Tuning a nanobody against a 3H domain-containing protein

The target is a 3H domain-containing protein from the Terrabacteria group, or possibly one domain of it. Its site combines two strands, neighbouring loops and helical surface, with many hydrophobic side chains. The binder is a 122-residue nanobody, and both chains are numbered sequentially. Everything said here about structures and binding comes from computational prediction, not measurement.

Target sequence: MHRSTVAVRHGTDNETIADELNLIVDLGATVLDVTVEHPLYGELTAKLQVSSRAEVAQFVHKMQELQAEPLSVLTDGYHLHTIEAPTNEVMGAVRDALRQAGYLAE

Starting nanobody: QVQLQESGGGSVQAGGSLKLSCAASGRTSSIVGVGWFRQAPGQDREFVATILWLDITGYADSVKGRFTISRDNAKNTGYLQMNSLKPEDTAVYYCAAVKFSRGIGGLEPAYWGQGTQVTVSS

Predicted complex (target, then binder):
């Protein structure tokens, strides 16, 4: 298993959040967490551990049920993910898909 | 209006552990989390740890790996488990209720407890 941190930026609506996460999990990777930098609190991290569309849907449903804002609302959509993938080829495919969707922050 | 009450402070020898509690009461509808701050004599109040909605957490670098923040939503209570305490951790510890704000950063401590003393002796 390979772990890497990717920086992304996109809208904070639930549909866009689900789209980003689904791109990653559909390629066979796991999204372990979401992190933003806050000027007072430093690194703020939410655990995710999503590896399937079903788990992504459960996460988004939980946010909707709780009327919770995503962490990236604090940073105009910028955030980091720790991604776990079975191979470097899968990791590269994840980065490519995020770039093509316009989500990769470069 | 939110009222916060800290408890669990005290004296302990270096290497020891303490667990602080922060009980919240009153109108909590705008509160998105709880934070812990500390102030040593002659120093500014500094951030220690926070726990926000969906168990989002943050820690000051000086306490990472030693302190763990948690909460019990049914009791409206936050906790700070402090392990491997050092004399440098000696301070008055304050809990704060965190809310969304309009400012850059978007999260501010809005209501404060009275503080609880933690003293770590060598």
């Amino acid at each position: 298993m390979h772990r890497s941190t990717v920086a992304v930026r996109h809208g904070t609506d639930n549909e866009t959040i689900a789209d980003e996460l689904n791109l990653i999990v559909d390629l066979g990777a796991t999204v372990l967490d979401v992190t933003v930098e806050h000027p007072l609190y430093g690194e703020l991290t939410a655990k995710l551990q999503v590896s399937s569309r079903a788990e992504v849907a459960q996460f988004v449903h939980k946010m909707q049920e709780l009327q919770a804002e995503p962490l990236s609302v604090l940073t105009d959509g910028y955030h980091l993910h720790t991604i776990e993938a079975p191979t470097n080829e899968v990791m590269g495919a994840v980065r490519d898909a995020l770039r093509q969707a316009g989500y990769l922050a470069e | 209006q939110v009222q916060l009450q800290e408890s669990g402070g005290g004296s302990v020898q270096a290497g020891g552990s303490l667990k602080l509690s922060c009980a919240a009461s009153g109108r909590t509808s705008s509160i998105v989390g709880v934070g812990w701050f500390r102030q040593a004599p002659g120093q500014d109040r500094e951030f220690v740890a926070t726990i926000l909605w969906l168990d989002i957490t943050g820690y000051a670098d000086s306490v990472k790996g030693r302190f763990t923040i948690s909460r019990d939503n049914a009791k409206n209570t936050g906790y700070l488990q402090m392990n491997s305490l050092k004399p440098e951790d000696t301070a008055v510890y304050y809990c704060a209720a965190v809310k969304f704000s309009r400012g850059i950063g978007g999260l501010e401590p809005a209501y404060w407890g009275q503080g609880t003393q933690v003293t770590v002796s060598s």

Initially, the binder's CDR2 loop lies along the target's strand around Thr45, CDR3 reaches the target's His38, Glu69 and Leu74, and framework residues meet the target's Leu40 and Tyr41. Each mutant is built from and compared with the working design, the best so far. All swaps are in the binder.

What happens on swapping tyrosine 59 to arginine and leucine 107 to tyrosine? Tyr59, in CDR2, grazes the target's Tyr41 and Glu43, while Leu107, in CDR3, rests against its His38, Tyr41 and Leu74.

Result: The pair is predicted to be harmful and is dropped. Arg59 stays peripheral. Tyr107 gains a backbone hydrogen bond to the target's Tyr41 but leaves His38, and the binder's Trp53 loses its hydrogen bond to the target's Glu69 backbone. The larger ring may fit less well, though either swap could be responsible.

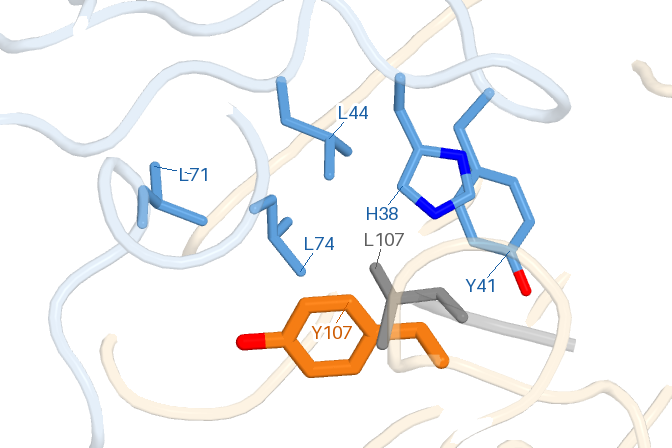
Leucine 107 to tyrosine, with the old side chain gray, the new one orange, and target residues His38, Tyr41, Leu44, Leu71 and Leu74 blue. The close-ups each come from a single predicted structure, whose polar contacts are dashed; only those that persist from model to model count as bonds in the text.

How about threonine 57 to leucine with isoleucine 104 to tyrosine? Thr57, in CDR2, forms a backbone-to-backbone hydrogen bond with the target's Thr45. Ile104, in CDR3, has no lasting contact.

Result: Predicted affinity is higher, and both swaps enter the working design. Leu57 keeps the strand bond. Tyr104 adds a backbone hydrogen bond to the target's His38, and the binder's Leu107 adds one to the target's Tyr41. CDR3 may be better seated, but the credit cannot be divided.

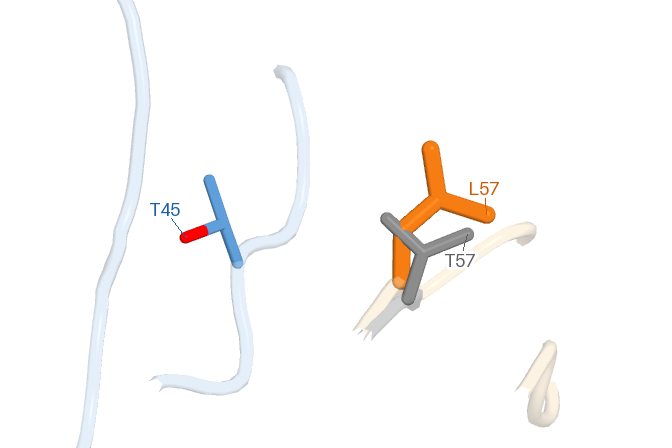
Threonine 57 to leucine, beside the target's Thr45.

What does phenylalanine 100 to tryptophan do alone? This CDR3 residue now only brushes the target's Glu69.

Result: The swap is expected to enhance affinity and is kept. Trp100 lies against the target's Glu69, Val73 and Leu74. Its larger ring probably covers hydrophobic helix surface that phenylalanine cannot reach.

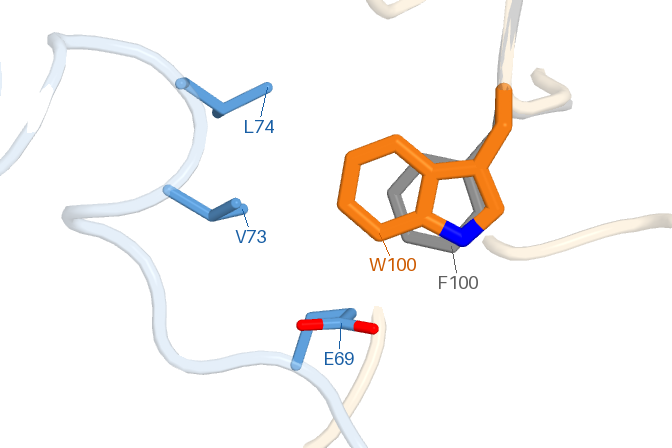
Phenylalanine 100 to tryptophan, with the target's Glu69, Val73 and Leu74.

What follows from leucine 52 to lysine plus tyrosine 104 to tryptophan? Leu52, in CDR2, contacts the target's Leu44, and the Tyr104 backbone bonds to the target's His38.

Result: The predicted loss is large, so neither swap stays. No reliable binding arrangement emerges. Placing a charge against a hydrophobic leucine is a plausible cost, although Trp104 may contribute.

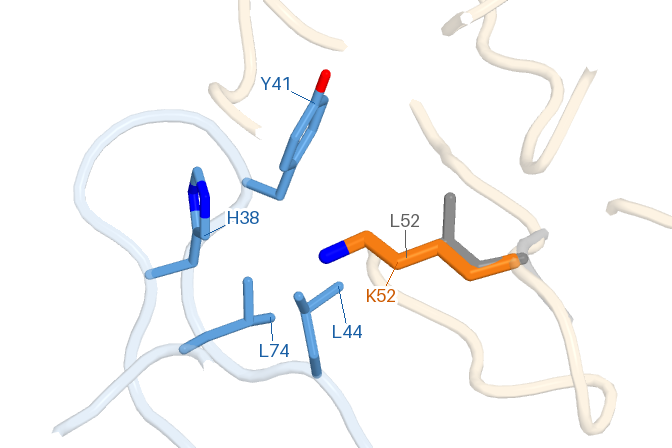
Leucine 52 to lysine, overlaid on the earlier pose with the target's His38, Tyr41, Leu44 and Leu74.

How does the design respond to isoleucine 56 to tryptophan and glycine 105 to proline? Ile56, in CDR2, touches the target's Leu44, Ala46 and Leu71. Gly105, in CDR3, makes a backbone hydrogen bond to the target's His38.

Result: Together they are predicted to be helpful, and both are carried forward. Trp56 keeps the old contacts and extends to the target's Val34, Thr35, Val36 and Thr45, spanning both strands. Pro105 retains the bond and meets the target's Pro39. The binder's Trp100 gains a hydrogen bond to the target's Glu69 and contact with Leu71, while its Trp53 and Tyr104 lose their hydrogen bonds. Broader hydrophobic burial and a stiffer loop could both help.

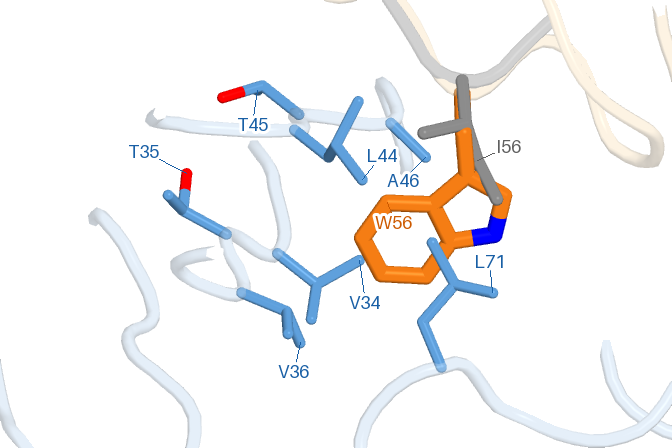
Isoleucine 56 to tryptophan, among the target's Val34, Thr35, Val36, Leu44, Thr45, Ala46 and Leu71.

What about alanine 110 to aspartate, at a CDR3 position with no stable target contact?

Result: This swap is expected to reduce affinity sharply and is discarded. Asp110 makes no stable contact either. Elsewhere contacts rearrange, with the binder's Trp53, Leu54 and Trp56 losing the target's Glu69, Ala68 and Thr35, respectively. The contacts offer no direct explanation, though the charge might disturb the loop's shape.

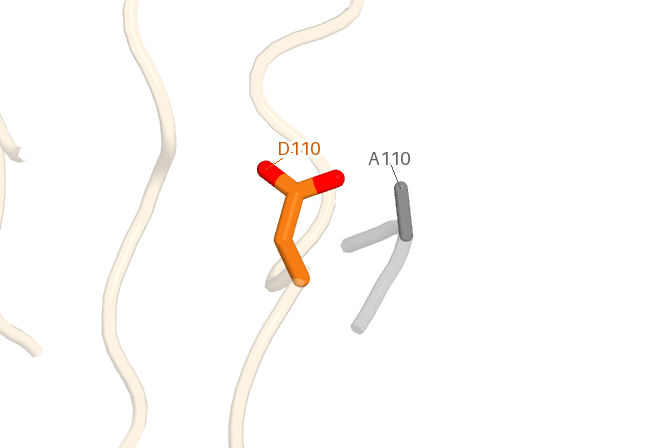
Alanine 110 to aspartate, with no target residue close enough to draw.

What if tryptophan 56 to isoleucine and leucine 57 to threonine restore the starting residues? Trp56 covers the target's strands and Leu71, and Leu57 bonds to its Thr45 backbone.

Result: Predicted affinity is much lower, and the working design stands. Thr57 keeps the bond, but Ile56 reaches only the target's Leu44, Ala46 and Leu71. The binder's Trp100 and Leu107 also lose the target's Leu71, suggesting that a shared hydrophobic cluster loosens.

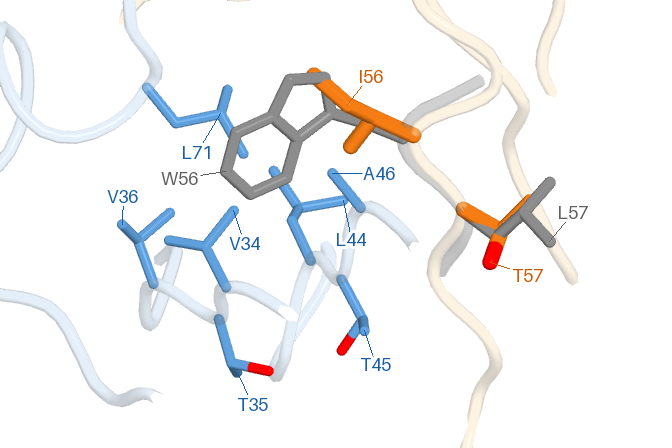
Tryptophan 56 to isoleucine and leucine 57 to threonine, near the target's Val34 to Val36, Leu44 to Ala46, and Leu71.

How do leucine 57 to glutamine and proline 105 to tryptophan fare? Leu57 pairs with the target's Thr45 backbone, while Pro105 bonds to its His38 and touches Pro39.

Result: There is a predicted loss, and the mutant is set aside. Both backbone bonds survive, and Trp105 lies against the target's His38 and Pro39. However, the binder's Trp100 loses its Glu69 bond and Val73 contact on the target, and framework Phe37 leaves the target's Leu40. Local bulk may come at the expense of fit elsewhere.

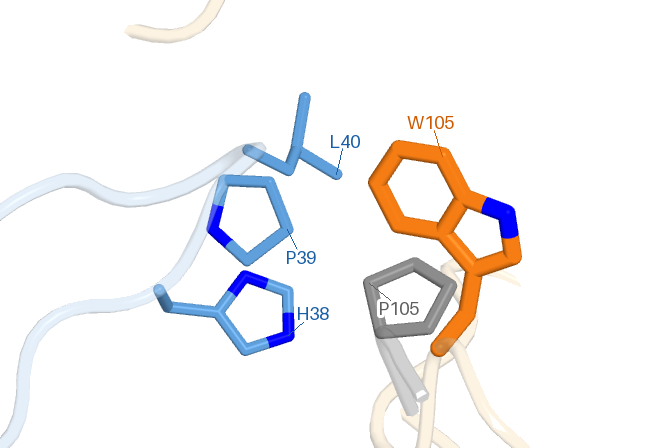
Proline 105 to tryptophan, beside the target's His38, Pro39 and Leu40.

What comes of tryptophan 56 to serine with leucine 107 to isoleucine? Trp56 spans the target's strands. Leu107 contacts the target's His38, Tyr41, Leu71 and Leu74, with a backbone bond to Tyr41.

Result: The pair is predicted to be very harmful and is rejected. The model cannot place the binder with confidence. Small, polar serine presumably leaves the strand surface uncovered, and isoleucine's different branching may add to the cost.

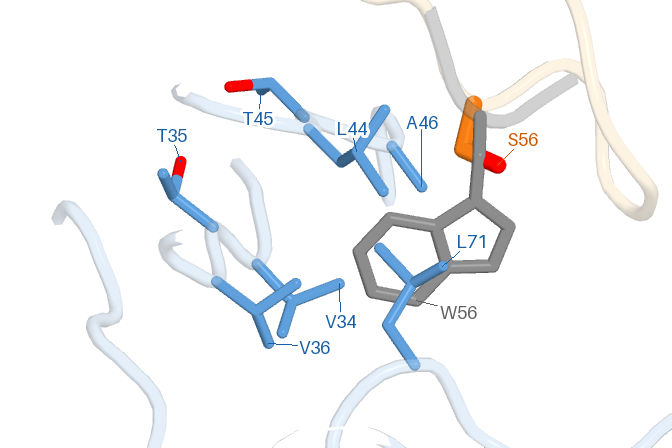
Tryptophan 56 to serine, facing the target's Val34 to Val36, Leu44 to Ala46, and Leu71.

What does tryptophan 56 to isoleucine do by itself, at the position covering both target strands and Leu71?

Result: A large predicted loss follows, so Trp56 stays. Contact with the target's Val34, Thr35, Val36 and Thr45 disappears, and the binder's Trp100 and Leu107 again lose the target's Leu71. This mutant isolates position 56: hydrophobicity alone seems insufficient without the ring's breadth.

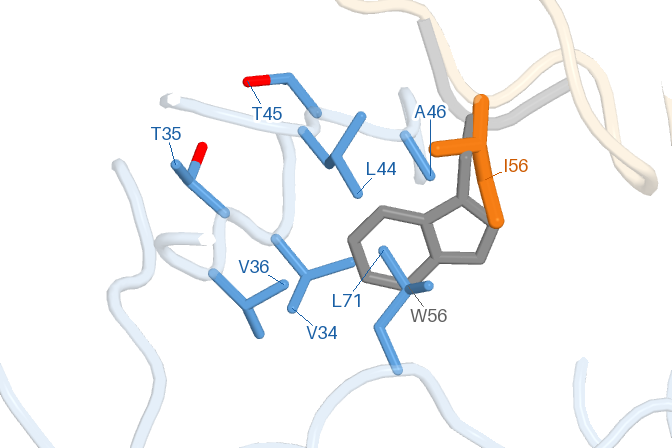
Tryptophan 56 to isoleucine, with the target's Val34 to Val36, Leu44 to Ala46, and Leu71.

How about leucine 52 to isoleucine and leucine 107 to phenylalanine? Leu52 touches the target's Leu44, and Leu107 sits among its His38, Tyr41, Leu71 and Leu74.

Result: Predicted affinity falls steeply, and both leucines remain. Ile52 trades the target's Leu44 for Leu71. Phe107 keeps its backbone bond to the target's Tyr41 but no longer nestles against it, and the binder's Trp100 loses its Glu69 bond and Leu71 contact on the target. Both swaps are hydrophobic, so shape probably matters here.

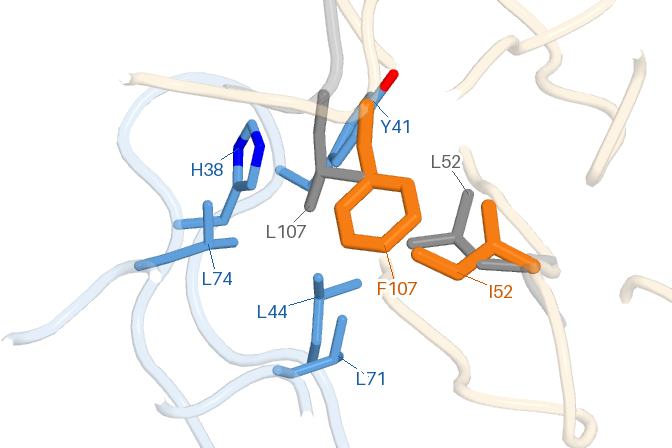
Leucine 107 to phenylalanine and leucine 52 to isoleucine, with the target's His38, Tyr41, Leu44, Leu71 and Leu74.

What is the effect of tryptophan 53 to isoleucine plus glycine 58 to valine, both in CDR2? Trp53 rests on the target's Ala68 and Glu69, and Gly58 skims its Glu43 and Leu44.

Result: The swaps are expected to reduce affinity greatly and are not kept. The docking becomes uncertain. Losing the ring could uncover the target's loop, or valine could crowd its strand.

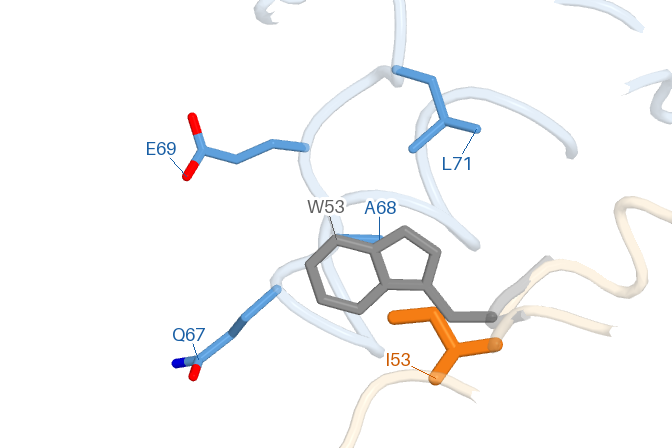
Tryptophan 53 to isoleucine, overlaid on the earlier pose with the target's Gln67, Ala68, Glu69 and Leu71.

What happens with tryptophan 100 to alanine and glycine 106 to valine, both in CDR3? Trp100 bonds to the target's Glu69 and covers Leu71, Val73 and Leu74. The Gly106 backbone bonds to the target's His38.

Result: This mutant is predicted to be strongly harmful and is dropped. Val106 preserves the bond, but Ala100 has no persistent contact. The missing ring is the likelier cause, consistent with the earlier predicted gain at position 100, though valine may also strain the loop.

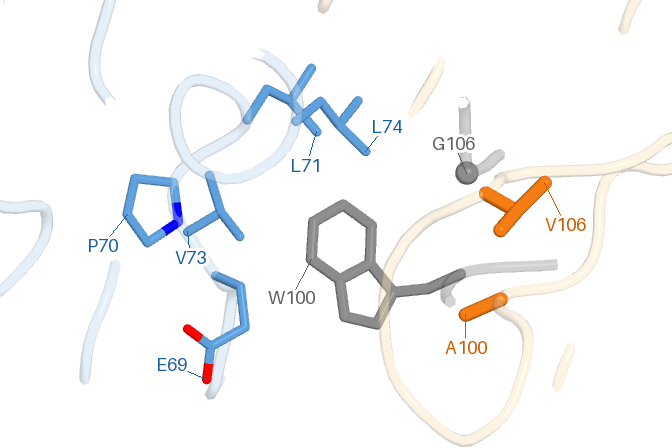
Tryptophan 100 to alanine and glycine 106 to valine, near the target's Glu69, Pro70, Leu71, Val73 and Leu74.

What about leucine 52 to tryptophan with glycine 103 to leucine? Leu52 meets the target's Leu44, while Gly103, in CDR3, lightly touches its Leu74.

Result: Predicted affinity is far lower, and neither swap is adopted. No dependable complex is modelled. Both swaps add bulk, and either might overfill its space.

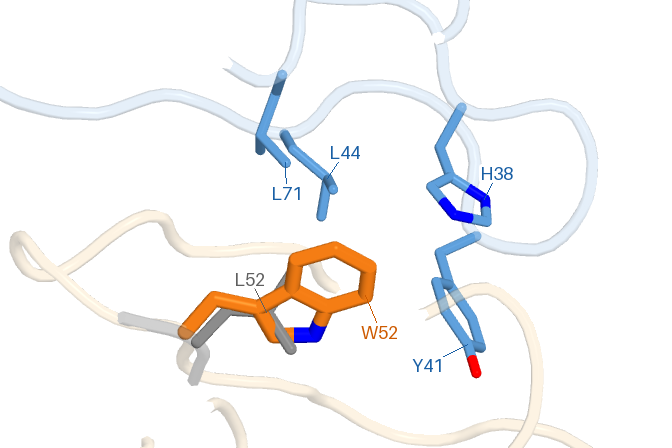
Leucine 52 to tryptophan, with the target's His38, Tyr41, Leu44 and Leu71.

How does leucine 52 to tyrosine combine with glutamate 108 to arginine? Leu52 lies against the target's Leu44, and Glu108, in CDR3, grazes its Tyr41.

Result: The predicted loss is severe, leaving the working design unchanged. The binder finds no convincing placement. A ring at 52 may be too large, but the charge reversal could also matter.

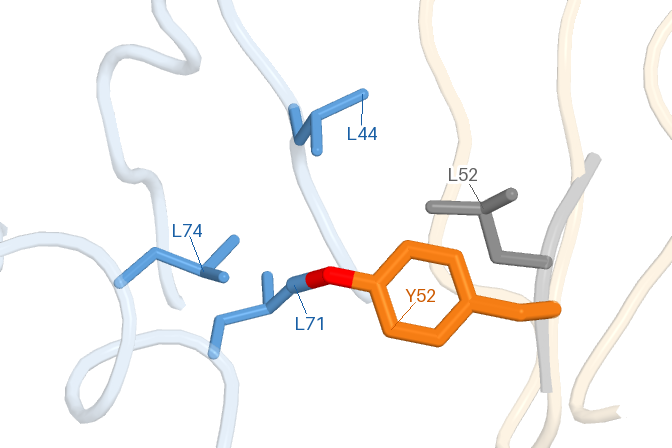
Leucine 52 to tyrosine, near the target's Leu44, Leu71 and Leu74.

And if leucine 52 to tyrosine comes with arginine 102 to serine? Leu52 contacts the target's Leu44, and Arg102, in CDR3, forms a salt bridge with its Glu69.

Result: The pair is expected to reduce affinity substantially and is discarded. Again the placement is unreliable, and serine cannot form a salt bridge. Every mutant altering Leu52 fares much worse in prediction, suggesting a snug fit there, although each carries a second swap.

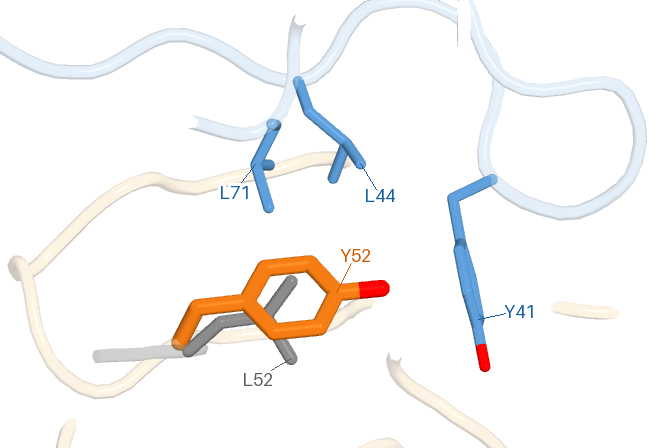
Leucine 52 to tyrosine, overlaid on the earlier pose with the target's Tyr41, Leu44 and Leu71.

What do leucine 57 to asparagine and glutamate 108 to valine bring? Leu57 holds the backbone bond to the target's Thr45, and Glu108 sits at the edge of its Tyr41.

Result: They are predicted to be very harmful and are left behind. The binder shifts, neither new residue keeps a regular contact, and its Trp100 loses the bond to the target's Glu69. Threonine, leucine and glutamine all support the strand bond, so asparagine's backbone preferences or the change at 108 may disrupt it.

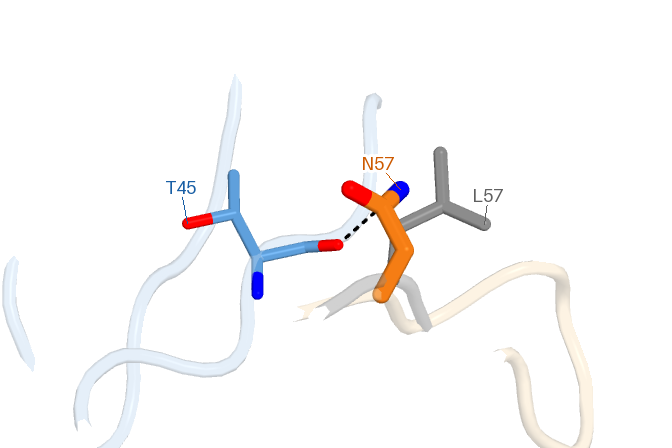
Leucine 57 to asparagine, beside the target's Thr45.

What results from serine 29 to aspartate and glycine 103 to serine? Ser29, in CDR1, has no lasting target contact, and Gly103 only brushes the target's Leu74.

Result: There is a predicted gain, and both swaps join the working design. Neither new residue steadily touches the target, but the binder's Arg102 now contacts the target's Val73. A subtle loop adjustment is possible, though the contacts leave the gain largely unexplained.

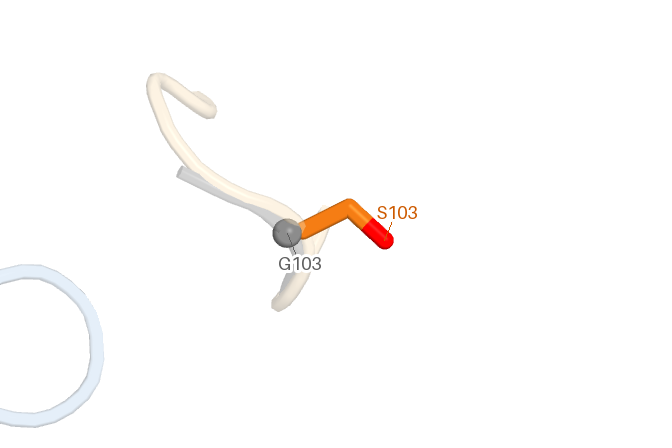
Glycine 103 to serine, with no target residue close enough to draw.

This mutant is the best overall, with a confidently modelled interface and much higher predicted affinity than the start. It carries Asp29, Trp56, Leu57, Trp100, Ser103, Tyr104 and Pro105.

Final nanobody: QVQLQESGGGSVQAGGSLKLSCAASGRTDSIVGVGWFRQAPGQDREFVATILWLDWLGYADSVKGRFTISRDNAKNTGYLQMNSLKPEDTAVYYCAAVKWSRSYPGLEPAYWGQGTQVTVSS

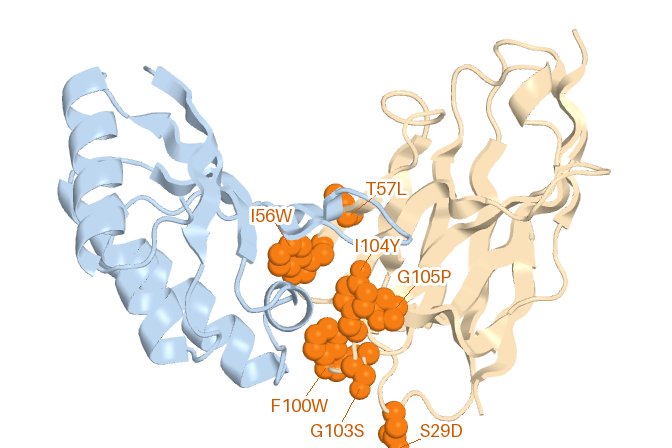
The final complex, with the target pale blue, the binder pale orange and side chains that differ from the start as orange spheres.

For this target, the predictions favor broad aromatic side chains at two binder positions, each supported by a single swap: Trp56 across the target's strands and Leu71, and Trp100 against its Glu69, Leu71, Val73 and Leu74. With less certainty, they favor leucine at binder positions 52 and 107, facing the target's Leu44 and its His38, Tyr41 and Leu74, respectively.

Around this core, the favored design keeps backbone hydrogen bonds from Leu57 to the target's Thr45, from Pro105 and Gly106 to its His38, and from Leu107 to its Tyr41. The binder's Trp53 and positively charged Arg102 meet the target's Glu69, while framework Phe37 and Phe47 cover its Leu40 and Tyr41.

The predictions argue against shrinking either core tryptophan or placing aspartate at binder position 110. On the weaker evidence of paired swaps, they also discourage charge, rings or altered branching at 52, rings or altered branching at 107, and asparagine at 57.